Q: The target is a DUF2087 domain-containing protein from Sphingomonadaceae, or possibly one domain of it: MYADELQQELLALDTVLQDREVNRNERATILIAECLGSGPMPGPEIIDRLHQLGFNRRHVGIRLERDRGGPWRRTDDGHYQLNP

The starting design is a 94-residue minibinder: NKKKLSKEEREKIRKILEELGELGEKYADENGPKFKALVKIVKRFAKEDDEDDPITIDTVELLIDLLAKRMSEKGLDADAFKKEMYEIVNNNLQ

Where do they meet?

A: The site spans target helices bearing Arg20, Glu26, Thr29, Glu34 and Asp67, loops bearing Asn23 and Pro71, and Leu82 on a strand. The binder covers it with its second and third helices and the loop between them. All structures and outcomes here are computational predictions, not measurements. Each design is compared with the parent, the best design so far.

Q: Does Asp53Lys in the binder bring about stronger binding than the parent's?

A: No, predicted binding roughly matches it. The loop residue Asp53 rests against target Asn23 and makes a backbone hydrogen bond with it. Lysine only grazes Asn23 and target Glu26, so that contact seems dispensable. The starting design remains the parent.

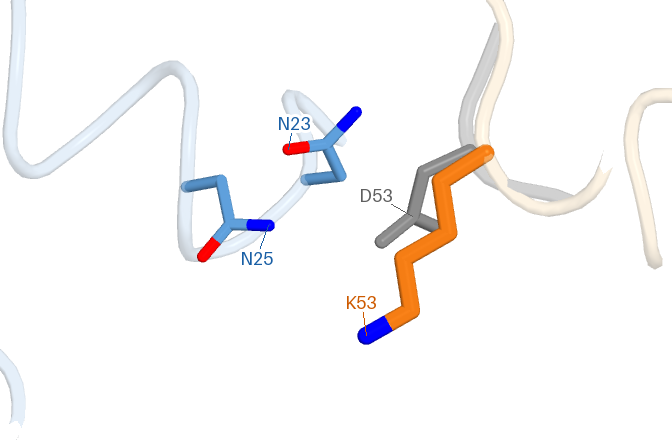
Asp53Lys near target Asn23 and Asn25, with the old side chain gray, the new one orange and target residues blue. Only one of the repeated predictions is pictured each time, with dashes for its possible hydrogen bonds; the description keeps to bonds found in a majority of the models.

Q: Does the Ala37Val/Arg70His variant enhance binding to the target?

A: No, it greatly reduces predicted binding. On helix 2, Ala37 sits against target Leu82, and valine also reaches target Ala33. On helix 3, histidine gives up Arg70's salt bridge to target Glu34. Binder Lys34 loses its bridge to target Glu9 too. This design alone cannot separate the two substitutions.

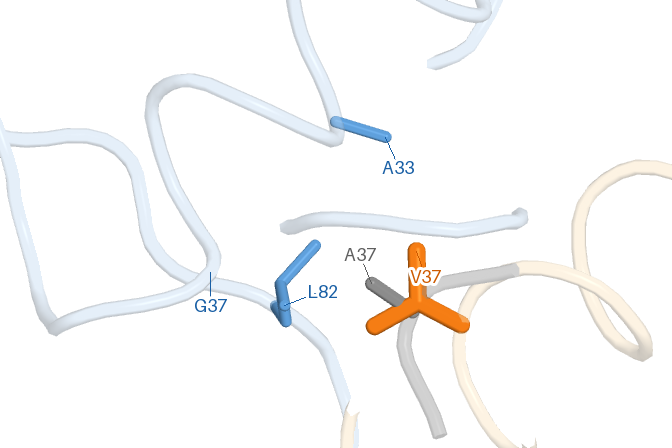
Ala37Val with target Ala33, Gly37 and Leu82.

Q: Does Ala37His strengthen the binder's hold on the target?

A: No, modelled binding gets far weaker, and no reliable bound arrangement emerges. A histidine ring may not fit where alanine's methyl group meets target Leu82.

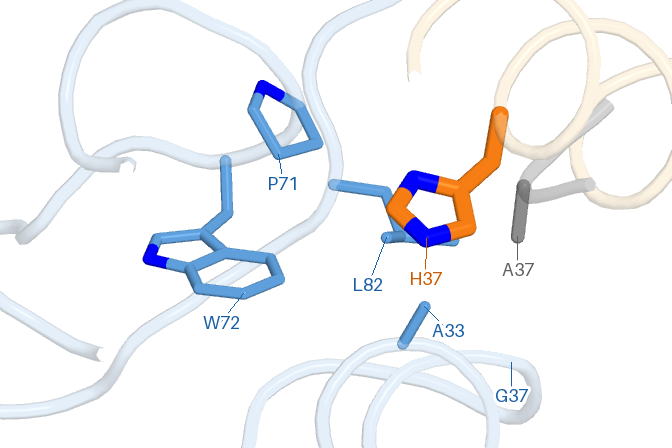
Ala37His with target Ala33, Pro71, Trp72 and Leu82.

Q: Does the binder bind better with Phe45Tyr?

A: No, it is predicted to bind worse. Phe45, on helix 2, lies across target Glu26, Thr29 and Ile30, whereas tyrosine just brushes the first two. Despite new packing elsewhere, binder Asp53 and Ile55 loosen from the target. The added hydroxyl probably keeps the ring from settling into this patch.

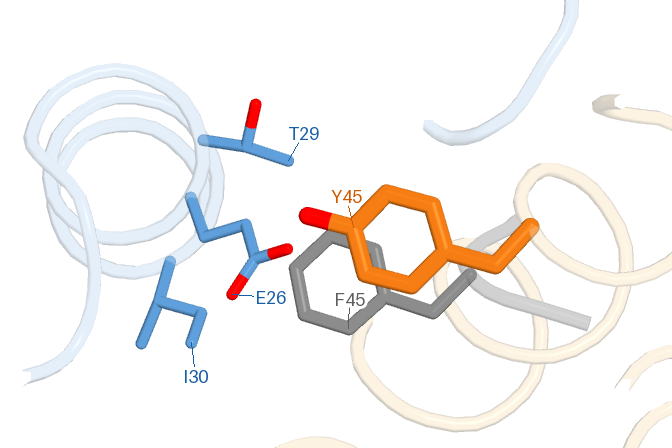
Phe45Tyr with target Glu26, Thr29 and Ile30.

Q: Does Leu63Phe/Leu66Thr bring about stronger binding?

A: No, predicted binding weakens sharply, and the binder's placement becomes uncertain. In the parent, these helix 3 leucines face hydrophobic target residues, Leu63 skimming Ile30 and Leu66 resting on Leu13. A bulky ring could crowd the interface, or a short, branched threonine could unsettle the helix.

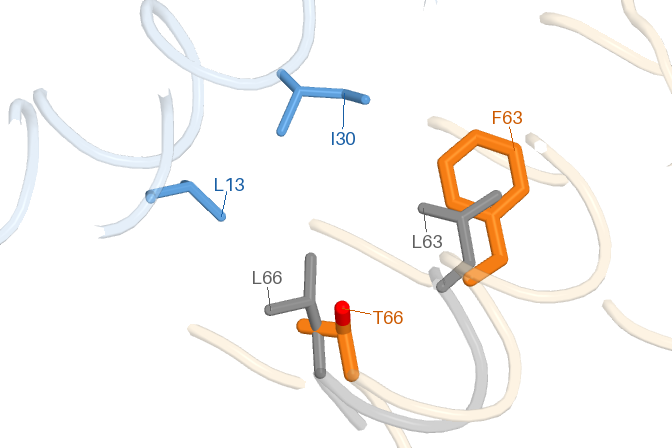
Leu63Phe/Leu66Thr with target Leu13 and Ile30.

Q: Does the Glu48Asn variant enhance binding?

A: No, computed binding is essentially unaltered. The neutral amide gives up this loop residue's salt bridge to target Arg66 and makes only glancing contact with target Glu26. Binder Thr59 also loses its hydrogen bond to Glu26. Neither interaction appears essential here.

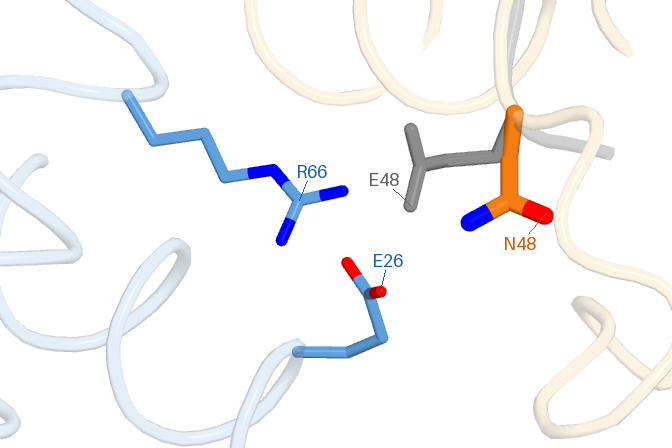
Glu48Asn with target Glu26 and Arg66.

Q: Does Asp53Asn/Leu66Gln strengthen the hold?

A: No, predicted binding stays roughly where it was. Asn53 keeps only a faint contact with target Asn23, while Gln66 lies against target Leu13 as leucine did, plausibly using its methylene groups. Binder Glu61 gains a salt bridge to target Arg20, which might offset small losses.

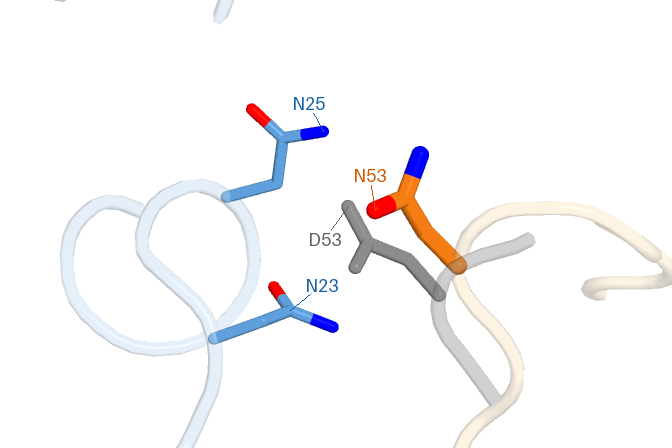
Asp53Asn with target Asn23 and Asn25.

Q: Is binding better with Leu66Tyr?

A: No, it is predicted to be far worse. Tyrosine still meets target Leu13, but nearby binder Asp65 loses its salt bridge to target Arg20. The large ring may displace helix 3 in a way that the slimmer glutamine does not.

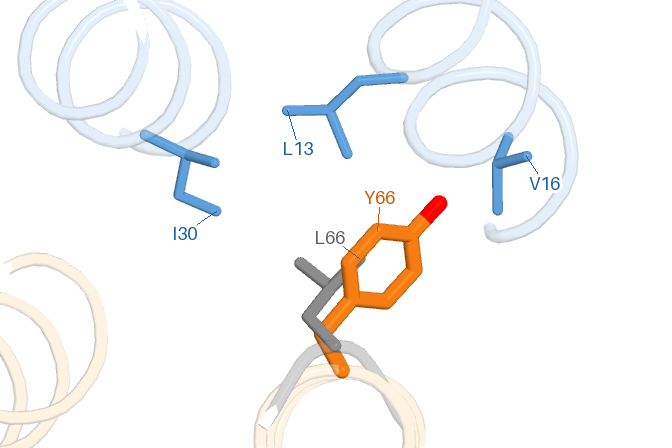
Leu66Tyr with target Leu13, Val16 and Ile30.

Q: Does Ala37Ile give stronger binding than the parent's?

A: No, computed binding weakens. Isoleucine keeps the contact with target Leu82 and adds target Pro71. However, binder Lys34 loses its salt bridges to target Glu9 and Glu34, and binder Lys40 leaves target Pro84. The extra bulk seems to cost the neighbours their grip.

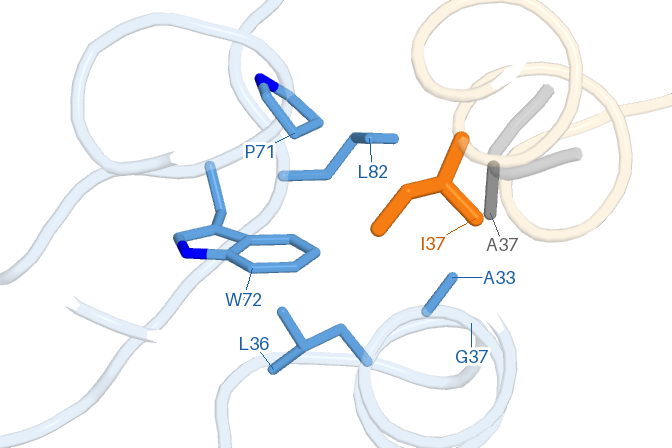
Ala37Ile with target Ala33, Pro71 and Leu82.

Q: Does the Asp65Pro variant enhance binding?

A: No, it reduces modelled binding. Proline cannot keep aspartate's salt bridge to target Arg20, though binder Glu61 takes up that pairing. Binder Lys34 and Lys40 also lose contacts. Proline lacks the backbone hydrogen that a helix needs, so distortion of helix 3 may matter more than the missing charge.

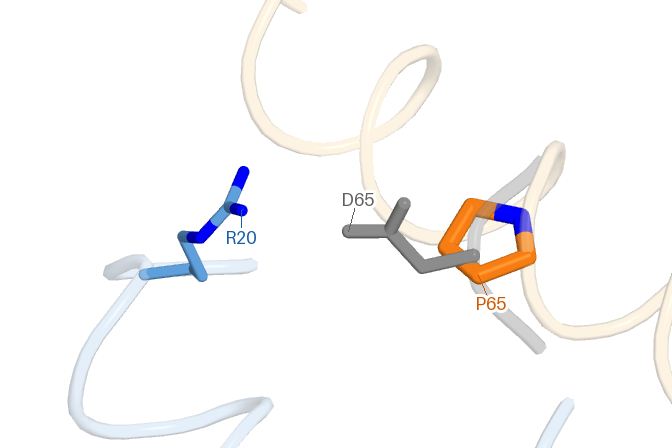
Asp65Pro with target Arg20.

Q: Does Ala37Met/Arg44Lys strengthen the hold on the target?

A: No, binding is expected to be much weaker. Methionine touches target Ala33 as well as Leu82. Further along helix 2, Lys44 keeps arginine's salt bridge to target Asp67, but leaves Pro71 and lies near the like-charged Arg63 instead of Arg66. Binder Lys34 again loses its bridges. Crowding at position 37 would fit earlier designs, though either substitution could contribute.

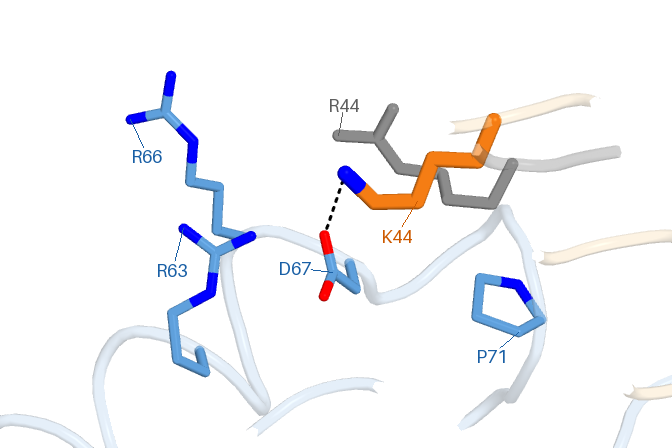
Arg44Lys with target Arg63, Arg66, Asp67 and Pro71.

Q: Does the binder bind better with Ala37Glu?

A: No, the prediction is far worse, with no trustworthy docking position. Glutamate puts both bulk and charge beside the hydrophobic target Leu82, where a carboxylate would probably shed water without finding a partner.

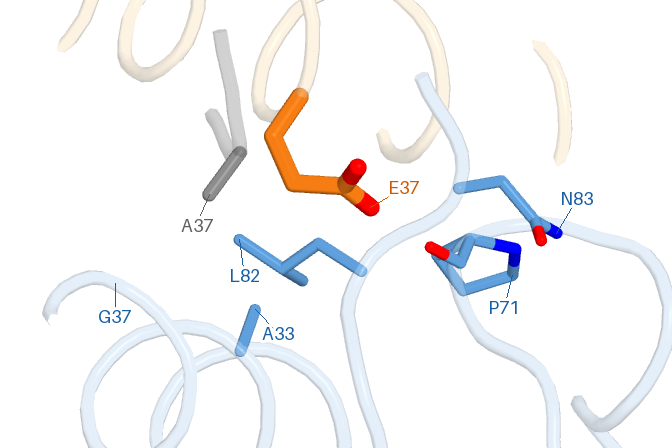
Ala37Glu with target Ala33, Pro71 and Leu82.

Q: Does Ala37Val on its own bring about stronger binding?

A: No, predicted binding weakens greatly. Valine adds target Ala33 to the Leu82 contact, but binder Lys34 parts from target Glu34, and binder Lys40 from target Pro84. Valine is therefore enough to cause a large loss without Arg70His.

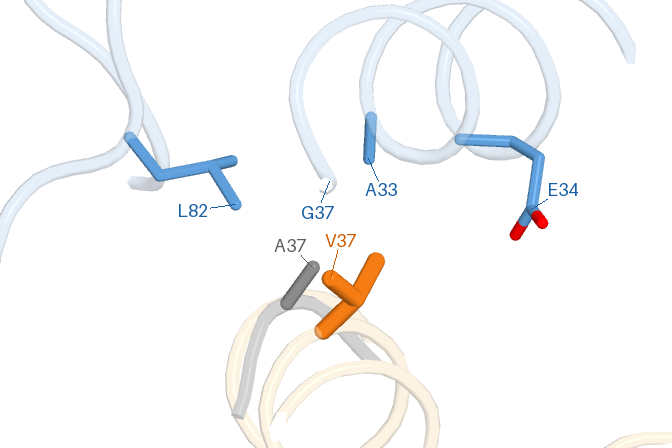
Ala37Val with target Ala33, Glu34, Gly37 and Leu82.

Q: Does the Ala37Leu variant enhance binding?

A: No, it sharply reduces computed binding, and the complex cannot be modelled with confidence. Leucine suits target Leu82 chemically, so the likely trouble is space. The contacts do not explain why isoleucine costs less than leucine or valine.

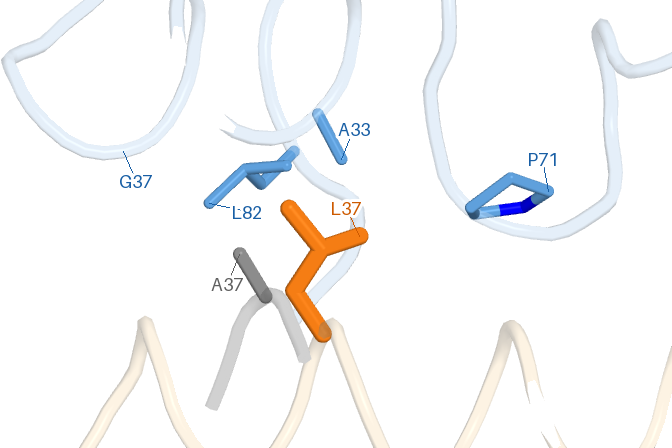
Ala37Leu with target Ala33, Gly37, Pro71 and Leu82.

Q: Does Lys2His strengthen the hold?

A: No, modelled binding stays about level. Lys2, in the binder's N-terminal loop, only skims target Asn23, and histidine makes no lasting contact. There seems to be little to lose here.

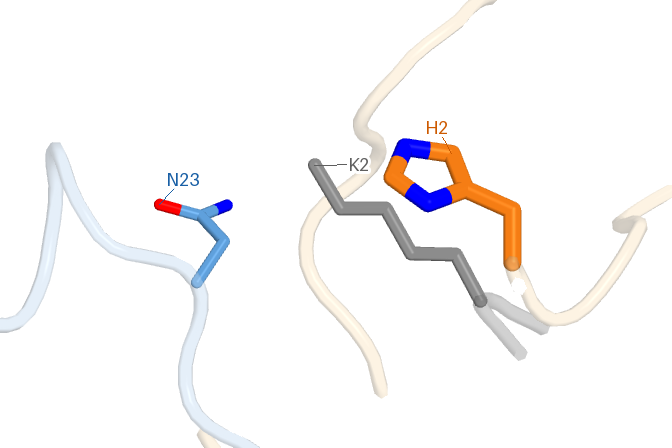
Lys2His with target Asn23.

Q: Is binding better with Lys34Arg?

A: Yes, it is predicted to be better, and this design becomes the parent. On helix 2, arginine keeps the salt bridge to target Glu34 and the packing on target Gly37, but drops Glu9. Binder Glu61 pairs with target Arg20, and binder Lys40 shifts from target Pro84 toward Gly70, while binder Ile41 and Phe45 lose some packing. The flat guanidinium group may suit the surface over glycine, though these mixed changes leave the cause open.

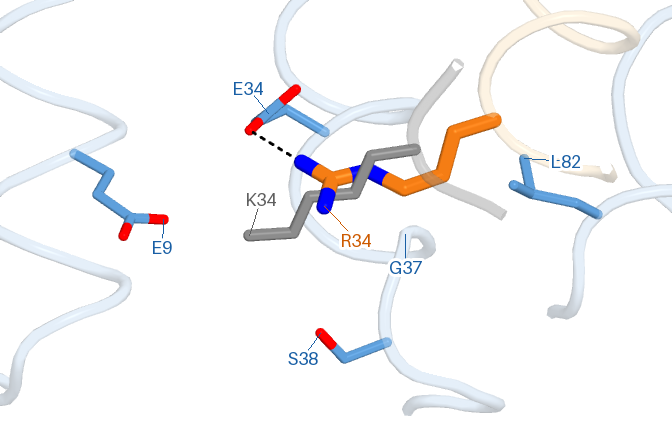
Lys34Arg with target Glu9, Glu34 and Gly37.

Q: Does Arg44Gly bring about stronger binding than this parent's?

A: Yes, stronger binding is predicted, so Gly44 is carried forward with Arg34. Glycine gives up the salt bridge to target Asp67 and makes no stable contact, so the contacts do not explain the gain. One possibility is that a long, positive side chain is awkward near target Arg63 and Arg66.

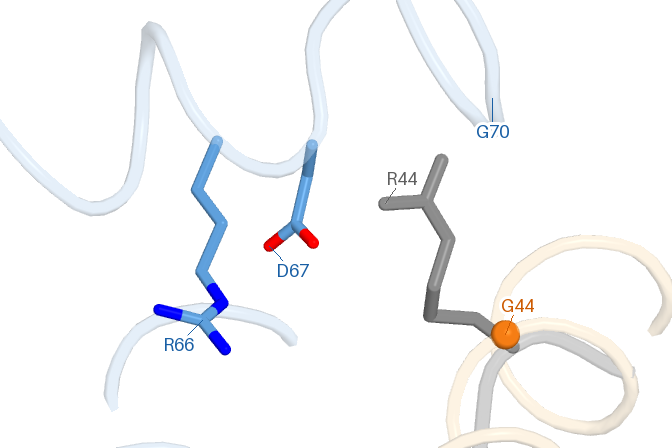
Arg44Gly with target Arg66, Asp67 and Gly70.

Q: Does the Pro54Ser/Leu63Arg variant enhance binding?

A: No, it greatly reduces predicted binding. Binder Arg63 forms a salt bridge with target Glu26, where leucine only grazed Ile30. But binder positions 53 and 54 lose their backbone hydrogen bonds to target Asn23, and binder Ile55 comes off Glu26. Serine may slacken the loop, or arginine may displace it.

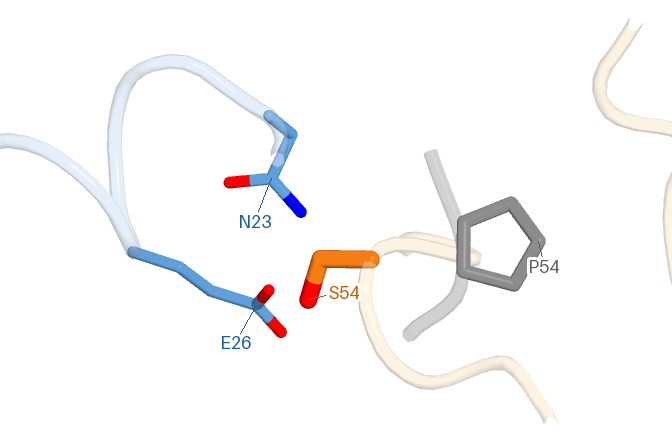
Pro54Ser/Leu63Arg with target Asn23 and Glu26.

Q: Does Ile55Thr/Asp58Asn strengthen the hold on the target?

A: Yes, it strengthens modelled binding, and both substitutions are kept. In the loop, threonine packs against target Glu26 as isoleucine did and adds a hydrogen bond, which suits a carboxylate. On helix 3, Asn58 lightly touches target Glu21 as well as Arg20. Binder Thr59 gains packing on Glu26 and binder Glu48 moves away from that like charge, while binder Asp53 loses a hydrogen bond to target Asn23. Neither substitution can be credited alone.

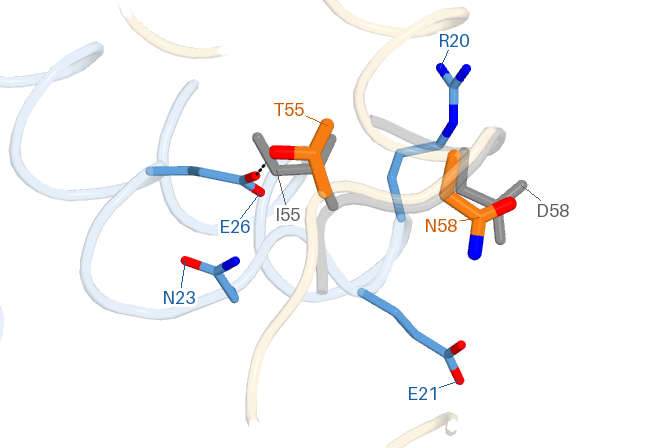
Ile55Thr/Asp58Asn with target Arg20, Glu21, Asn23 and Glu26.

Q: Which design comes out best overall?

A: The one carrying Lys34Arg/Arg44Gly/Ile55Thr/Asp58Asn. Its interface is modelled with confidence, and it is predicted to bind far better than the starting design.

Its sequence is: NKKKLSKEEREKIRKILEELGELGEKYADENGPRFKALVKIVKGFAKEDDEDDPTTINTVELLIDLLAKRMSEKGLDADAFKKEMYEIVNNNLQ

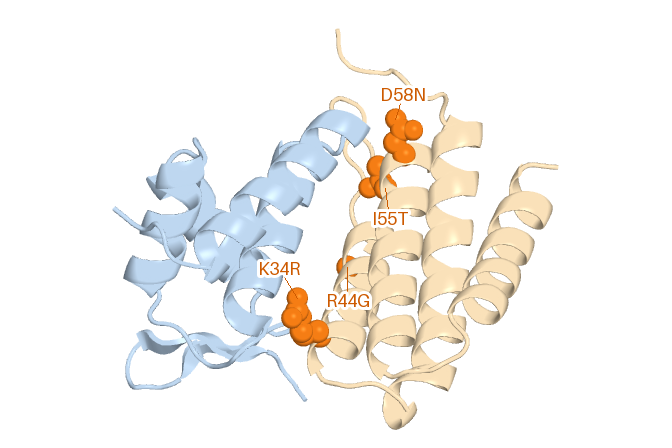
The whole final complex, with the target pale blue, the binder pale orange and side chains that differ from the start as orange spheres.

Q: What does this target want from a binder?

A: The predictions favor a close fit along helix 2. That means arginine at binder position 34 against target Glu34 and Gly37, alanine at 37 against Leu82, and phenylalanine at 45 over Glu26 and Thr29. Binder Lys40 and Ile41, never varied, cover the area around target Pro71. Position 44 does better as glycine than arginine, despite the lost salt bridge.

Across the loop and helix 3, the favored design offers target Glu26 the hydroxyls of Thr55 and Thr59, with Asn58 nearby. Binder Leu62 rests on target Leu17 and Val22, and binder Asp65 pairs with target Arg20. Binder positions 2, 48 and 53 tolerate the changes tried.

The predictions most consistently disfavor anything larger than alanine at binder position 37. They also argue against tyrosine at 45 or 66, proline at 65, and both paired substitutions that replace Leu63. An extra contact is no sure gain here, because it can come at the expense of its neighbours.